A phenylalanine on one of the target's strands, with a leucine and several lysines and arginines for company, gives this site its mix of greasy surface and positive charge. The target is a bacterial YbaK/aminoacyl-tRNA synthetase-associated domain-containing protein, and the binder is a 71-residue minibinder. None of these binders has been made or tested; all structures and binding effects are predictions.

Target sequence: MPVAEVERKILETLDKLGIAYVRHEHPPVATVEEAEKHWSGLKGTHCKNLFLRNYKGNRHYLVIAPVTRGIDLKRLNAMLGEDRLSFASPERLGRWLGVEPGSVSPFGLVNDATHHVRVVCDQALRPSPALGFHPNVNTATLEIAFADFEKFLASCGNTVRWLEL

Starting binder: DELEDFTLDVAAFMSSKPGLKKKIIALLRKTLKTKDKKEFIKIMRAFLRKNGFHSLTVDDALSNLYNAKDQ

Predicted complex (target, then binder):
């Protein structure tokens, strides 16, 4: 699917849900500092989205946290009852979320028809009035209200846990 | 083991660039000798970005790889 159509699908989904967003275009970025140079006007918390698998490879987790949070997989293993977590391959990202590694987003959950992915949200996100996420492409960021983020997650039907990461 | 898992995932993403897997492994072996975790992350991130890999989660992947090297 062309990059423009991938994004358009997400924008249409948000419109159907009645979710307002602020859209910013930017080049692909690898650091928060670099991203902030391109995200003028975006006031929400910058998020990072880790797609992880357990050792057996039969469970997948989408971990959503502020970019300032360092994510420790050993700590997550204990919290989630897993023996070992690791970053999921690009093939697994495509299979379950329909995205590439630089474009991981909760909006990828629209592609998870079986609700296979287990969502883990950092409690540190709750004070934020708004959050920014890629619309499944790494050349834009959508800012949505925190309540609308919760509304979007509820619409997906996947299991959601709120943890102190 | 996690080094191989990490480099296989990155190499699969960069599948149009033959030989990149060997270069990543060689660079990882060299930079994992450093006692400075932040320097390790900086070097590896720059290499991945130069080769078209852009992700805000790369630091988490590298940090966990560095922490695991002593186990």
């Amino acid at each position: 699917m062309p990059v423009a159509e991938v994004e358009r699908k997400i924008l249409e989904t948000l419109d159907k849900l009645g979710i307002a967003y602020v859209r910013h275009e930017h080049p692909p970025v690898a650091t928060v500092e670099e991203a902030e140079k391109h995200w003028s006007g975006l006031k929400g918390t910058h998020c990072k989205n880790l797609f992880l698998r357990n050792y057996k490879g039969n469970r997948h987790y989408l971990v959503i946290a502020p970019v300032t949070r360092g994510i420790d997989l050993k700590r997550l293993n204990a919290m989630l009852g897993e023996d070992r977590l690791s970053f999921a391959s690009p093939e697994r990202l495509g299979r379950w979320l329909g995205v590439e590694p630089g474009s991981v987003s909760p909006f990828g959950l629209v592609n998870d028809a079986t609700h296979h992915v287990r969502v883990v949200c950092d409690q540190a996100l709750r004070p934020s009035p708004a959050l920014g996420f890629h619309p499944n492409v790494n050349t834009a960021t959508l800012e949505i209200a925190f309540a609308d983020f919760e509304k979007f997650l509820a619409s997906c039907g996947n299991t959601v846990r709120w943890l102190e990461l | 083991d996690e080094l191989e898992d990490f480099t296989l995932d990155v190499a699969a993403f960069m599948s149009s660039k033959p030989g990149l897997k060997k270069k990543i492994i060689a660079l990882l072996r060299k930079t994992l000798k450093t006692k400075d975790k932040k320097e390790f992350i900086k070097i590896m991130r720059a290499f991945l970005r130069k080769n078209g890999f852009h992700s805000l989660t790369v630091d988490d992947a590298l940090s966990n790889l560095y922490n695991a090297k002593d186990q």

At the start, binder helix 4 sets Asp60 against target Lys48 and Ala61 against that phenylalanine, Phe87, while helix 1 forms salt bridges with target Arg84. Every edit below is on the binder.

Round 1, arginine in place of Lys21 and glutamate in place of Thr57, versus the start: a large predicted advantage to the start. Lys21, on helix 2, has no steady partner, while Thr57, on helix 4, rests on target Asn49 and Leu50. The variant cannot be placed reliably, so its contacts offer no explanation.

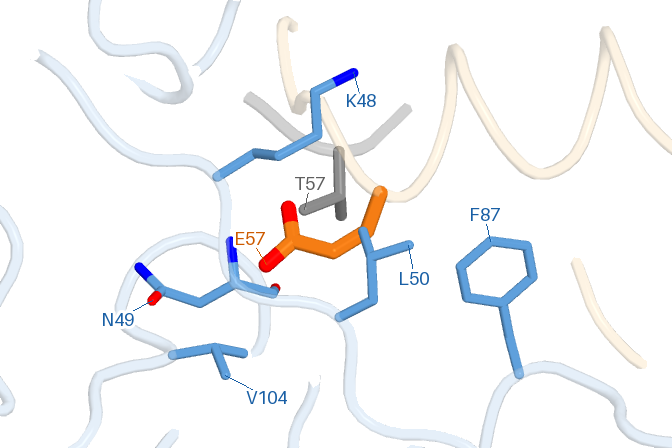
Glutamate (orange) in place of Thr57 (gray), with target Asn49, Leu50 and Phe87 in blue. Each close-up shows one of several predicted models, with close polar atoms joined by dashes; only those that persist from model to model count as bonds in the text.

Per the model, round 2's glutamine in place of Arg45 and aspartate in place of Gln71 probably impair recognition severely. Arg45, on helix 3, lies against target Thr31, and the terminal Gln71 hydrogen-bonds to target Lys74. With both replaced, no dependable binding mode emerges.

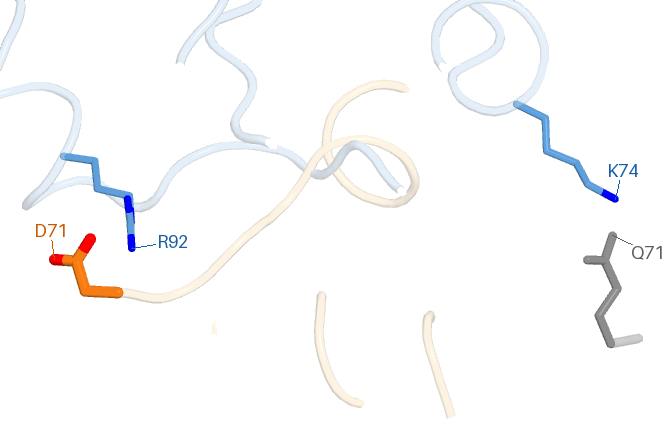
Aspartate in place of Gln71, overlaid on the earlier pose near target Lys74 and Arg92.

In round 3, phenylalanine in place of Ala12 with serine in place of Asp60 is predicted to be neutral for binding. The binder docks differently, however. Ser60 holds none of the aspartate's contacts, and position 12 leaves target Pro90 for a patch around Tyr21 and Ile144. The tie therefore says little about the original site, and the start stays.

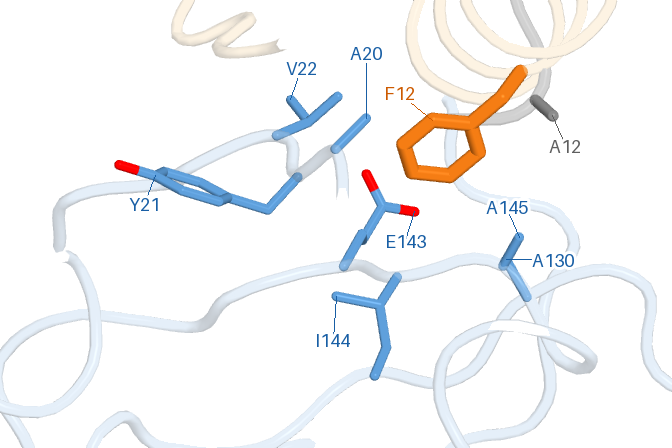
Phenylalanine in place of Ala12 by target Tyr21 and Ile144, with the old binder overlaid on the new pose.

Round 4 sets phenylalanine in place of Leu56 and valine in place of Ala61 against the start: predicted advantage to the start. These helix 4 residues originally meet target Thr31 and Phe87, respectively. The variant's placement is uncertain, perhaps because the added bulk keeps the helix from seating.

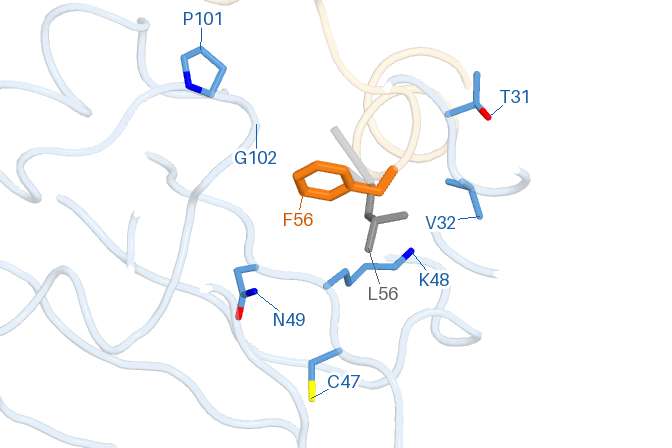
Phenylalanine in place of Leu56, near target Thr31 and Val32.

The model suggests that round 5's leucine in place of Ser55 and glutamate in place of Thr57 greatly enhance recognition. Ser55 only grazes the target, whereas Leu55 puts nonpolar surface against target Pro101. Glu57 keeps threonine's partners, target Asn49 and Leu50. Elsewhere, binder Glu2 gains a salt bridge to target Arg84 and binder Phe6 reaches target Leu73, while binder Phe13 and Arg49 leave target Pro101 and Ala30. Glu57 also appears in round 1, so its effect seems to depend on the accompanying edit. Both edits carry forward.

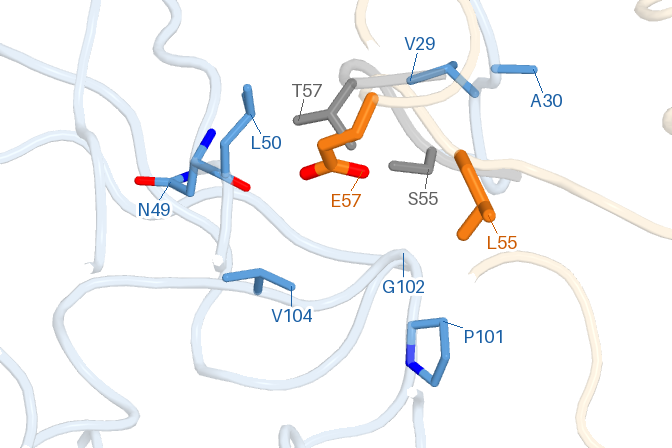
Leucine in place of Ser55 and glutamate in place of Thr57, with target Asn49, Leu50 and Pro101.

In round 6, asparagine in place of Phe13 with valine in place of Leu55 is predicted to be very unfavorable for binding. In the best design so far, these residues cover target Phe87 and Pro101. Both replacements offer less nonpolar surface, which may be why no clear docking emerges.

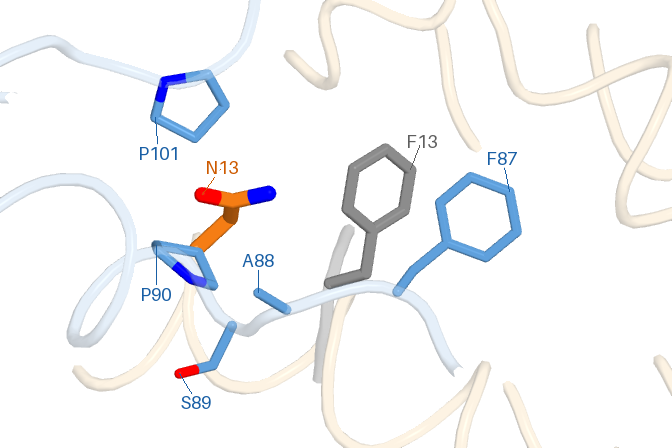
Asparagine in place of Phe13, overlaid on the earlier pose near target Phe87 and Pro90.

Round 7, leucine in place of Glu2 and phenylalanine in place of Leu56, versus the best design so far: a large predicted disadvantage for the variant. Leu2 cannot keep the salt bridge to target Arg84, and binder Phe6 leaves target Phe87. Position 56 goes from touching target Val29 and Thr31 to a broader patch reaching Trp39, apparently without compensating.

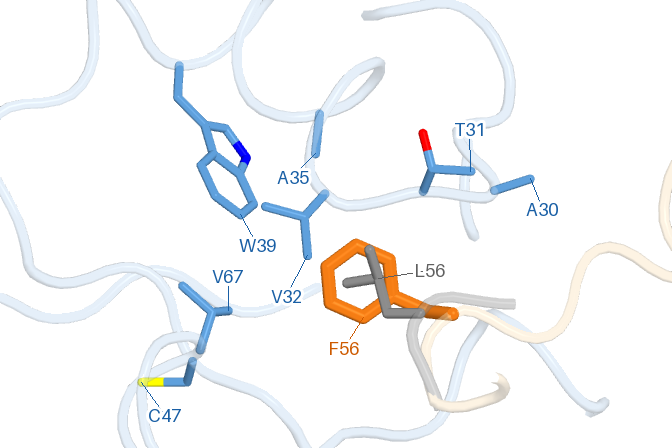
Phenylalanine in place of Leu56, among target Thr31, Ala35 and Trp39.

Per the model, round 8's glutamate in place of Asp5 and arginine in place of Phe6 probably enhance recognition. Asp5 only brushes target Arg84 by now, while glutamate, one carbon longer, forms a salt bridge. Position 6 gives up target Leu73, Ser86 and Phe87 to lie against that same arginine, despite the like charge. The bridge is a plausible source of the gain, but neither edit is tried alone. Both carry forward.

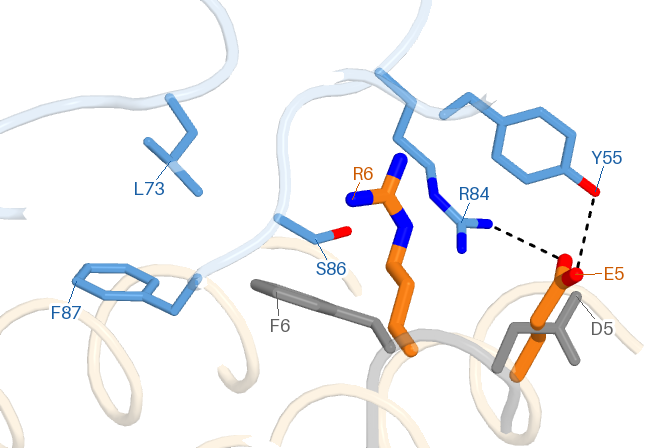
Glutamate in place of Asp5 and arginine in place of Phe6, with target Arg84 and Phe87.

In round 9, tryptophan in place of Glu5 with threonine in place of Asn64 is expected to be strongly unfavorable for binding. Tryptophan touches target Arg84 but cannot pair with its charge. Asn64, on helix 4, hydrogen-bonds to the backbone of target Ile71 and Leu73, and the shorter threonine keeps only the latter. New polar contacts elsewhere do not rescue the design.

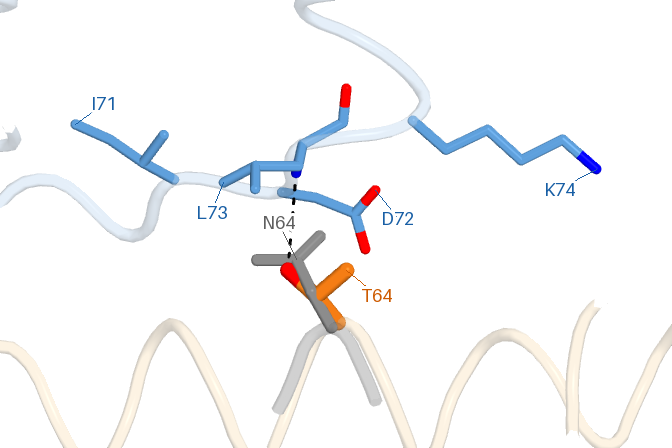
Threonine in place of Asn64, beside target Ile71 and Leu73.

Round 10, glutamate in place of Asp59 and aspartate in place of Gln71, versus the best design so far: a predicted tie. Position 59 goes from no steady contact to skimming target Thr31, and Asp71 gains a salt bridge to target Lys74. A bridge at a chain end may be too mobile to add much. Neither edit is kept.

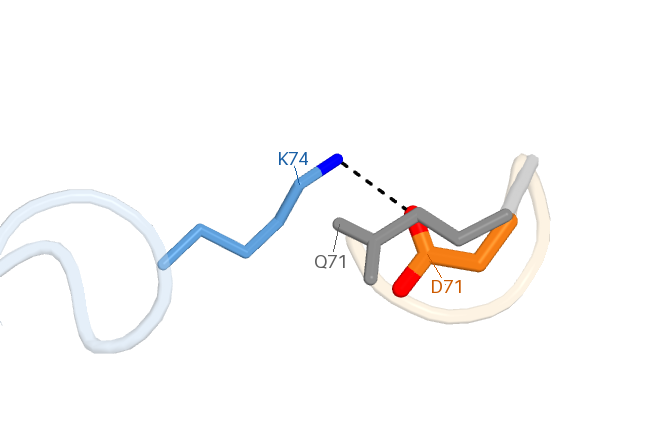
Aspartate in place of Gln71, with target Lys74.

By the model's estimate, round 11's methionine in place of Arg6 and glutamate in place of Asp60 probably impair recognition badly. The pose shifts and Met6 has no lasting contact. Glu60 touches target Leu50 and Phe87 but loses the salt bridge to target Lys48 and the hydrogen bond to target Ile71's backbone. With the charge at 60 unchanged, length may matter there.

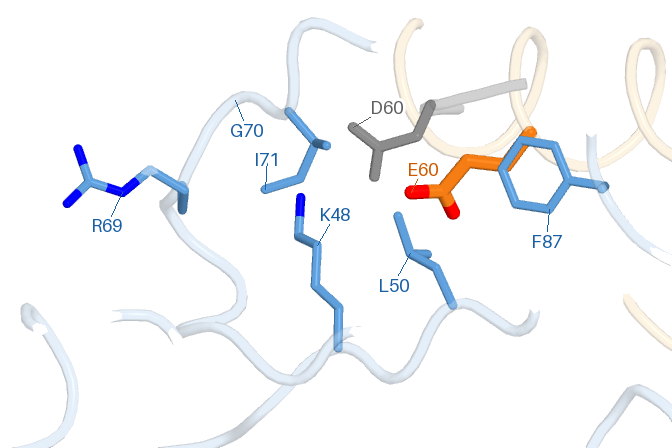
Glutamate in place of Asp60, near target Lys48, Leu50 and Ile71.

In round 12, glycine in place of Phe13 with isoleucine in place of Arg45 is computed to be highly unfavorable for binding. No reliable pose results. Arg45 has no steady contact by this stage, so suspicion falls on glycine, which removes the ring lying on target Phe87 and tends to loosen helices.

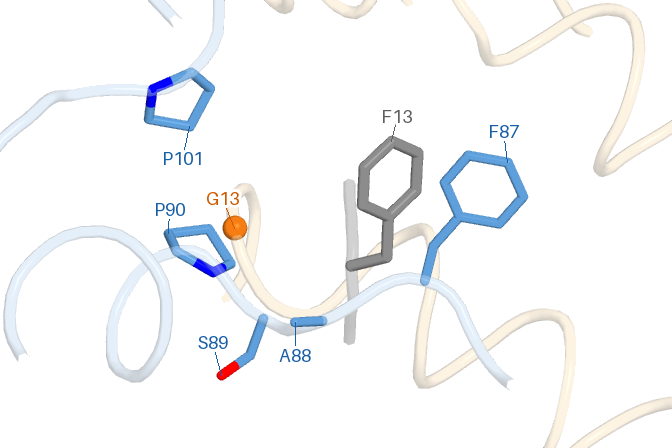
Glycine in place of Phe13, overlaid on the earlier pose beside target Phe87.

Round 13 compares lysine in place of Asn64 and threonine in place of Gln71 with the best design so far: a large predicted advantage to the latter. The variant finds no convincing placement. Gln71 only grazes target Lys74, so losing Asn64's hydrogen bonds to the target backbone seems the likelier cause.

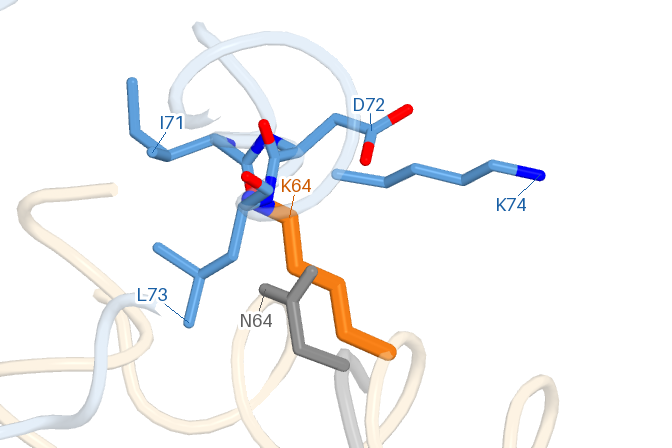
Lysine in place of Asn64, overlaid on the earlier pose by target Ile71 and Leu73.

Per the model, round 14's glutamine in place of Asp60 and tryptophan in place of Ala61 probably impair recognition sharply. The docking becomes uncertain. Glutamine lacks the charge that pairs with target Lys48, and tryptophan may not fit where alanine's methyl meets target Phe87.

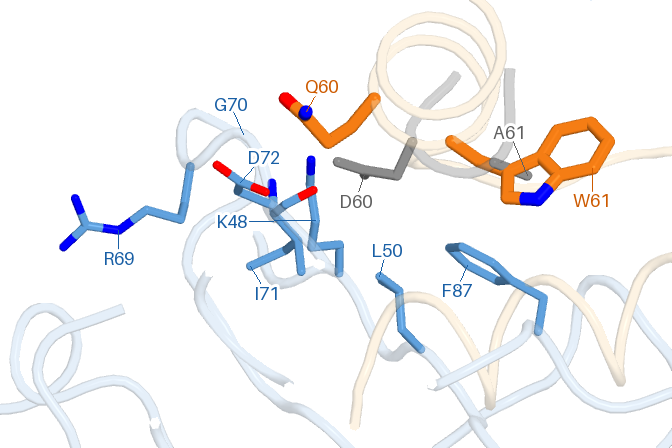
Glutamine in place of Asp60 and tryptophan in place of Ala61, overlaid on the earlier pose near target Lys48 and Phe87.

In round 15, aspartate in place of Arg6 with tyrosine in place of Phe13 is predicted to be very unfavorable for binding. Asp6 replaces a like-charge contact with a salt bridge to target Arg84 and hydrogen-bonds to target Ser86. But binder Glu5 and Asp9 lose those very interactions, so it may merely displace its neighbors. Tyr13 stays on target Phe87, though its hydroxyl could carry a cost.

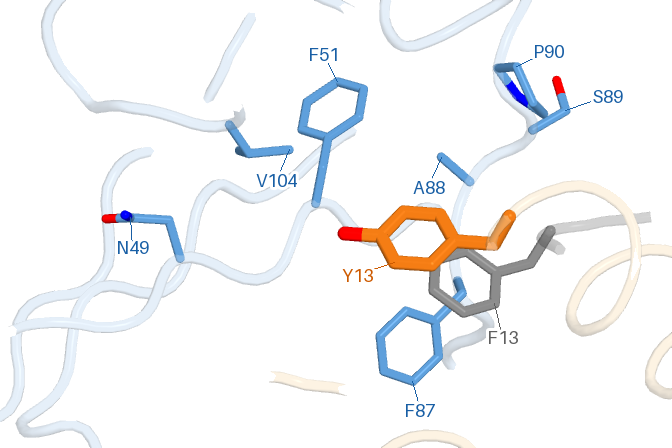
Tyrosine in place of Phe13, with target Phe51, Phe87 and Pro90.

Round 16, leucine in place of Ala12 and isoleucine in place of Glu57, versus the best design so far: a tie in predicted binding. Glancing contacts become firmer, with Leu12 on target Ser89 and Ile57 on target Lys48, Leu50 and Phe87. The contacts don't explain why this brings no gain, and neither edit is kept.

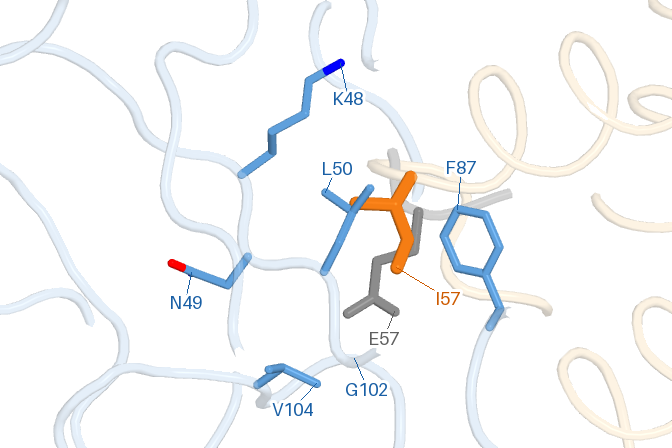
Isoleucine in place of Glu57, among target Lys48, Leu50 and Phe87.

The model suggests that round 17's leucine in place of Glu5 and tyrosine in place of Asp60 greatly impair recognition. The acids that pair with target Arg84 and Lys48 both go, which plausibly explains the lack of a trustworthy pose.

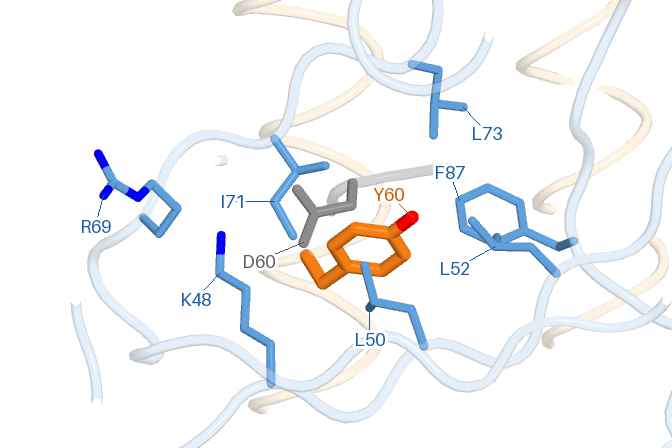
Tyrosine in place of Asp60, near target Lys48, Leu50 and Ile71.

In round 18, arginine in place of Glu5 with glutamine in place of Leu55 is expected to be strongly unfavorable for binding. Position 55 only skims target Ala30 either way. Arg5 turns the salt bridge with target Arg84 into a meeting of like charges, and the pose shifts, so charge reversal is the likelier culprit.

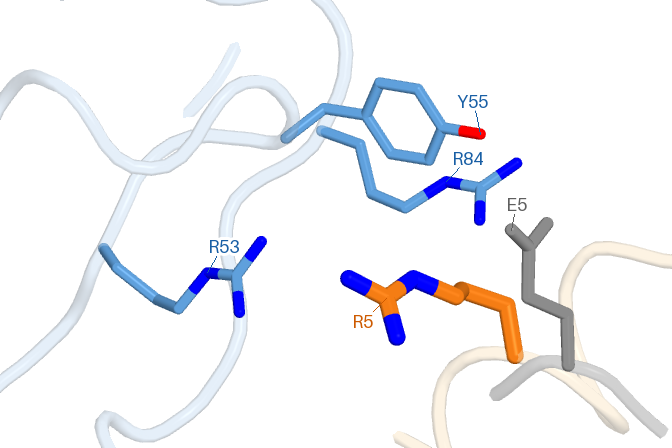
Arginine in place of Glu5, with target Arg53, Tyr55 and Arg84.

Round 19, tyrosine in place of His54 and threonine in place of Glu57, versus the best design so far: a predicted tie. His54, in a loop, just brushes target Gly102, whereas tyrosine lies along target Pro28, Val29 and Ala30. Thr57 settles on target Leu50, but binder Asp60 loses its packing against target Ile71, possibly offsetting the gains. Neither edit is kept.

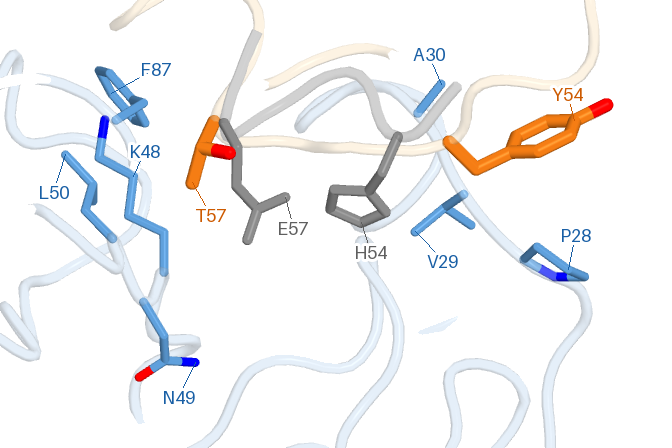
Tyrosine in place of His54 and threonine in place of Glu57, with target Pro28, Val29 and Leu50.

The overall best is the round 8 design, carrying Glu5, Arg6, Leu55 and Glu57. It is predicted to bind far better than the start, with a confidently modelled interface.

Final binder: DELEERTLDVAAFMSSKPGLKKKIIALLRKTLKTKDKKEFIKIMRAFLRKNGFHLLEVDDALSNLYNAKDQ

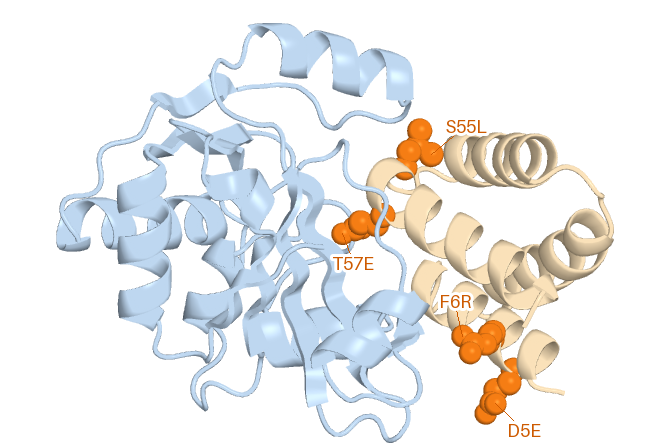
The final complex, with the target pale blue, the binder pale orange and side chains changed from the start as orange spheres.

The predictions favor a binder that grips with helices 1 and 4. Helix 4 wants compact side chains: aspartate at 60 for target Lys48 and the Ile71 backbone, alanine at 61 against target Phe87, and asparagine at 64 for the backbone of target Ile71 and Leu73. Helix 1 wants glutamate at 5 for target Arg84, aspartate at 9 for target Arg53 and Ser86, and phenylalanine at 13 on target Phe87. Binder Arg6 and Leu55 arrive in improving pairs, while position 57 tolerates several side chains.

Because edits always come in pairs and position 9 is never varied, these preferences are inferences. Still, the predictions argue against removing the acid at 5, enlarging 56, 60 or 61, or replacing binder Phe13 or Asn64. They favor preserving those salt bridges and backbone hydrogen bonds over simply adding contact.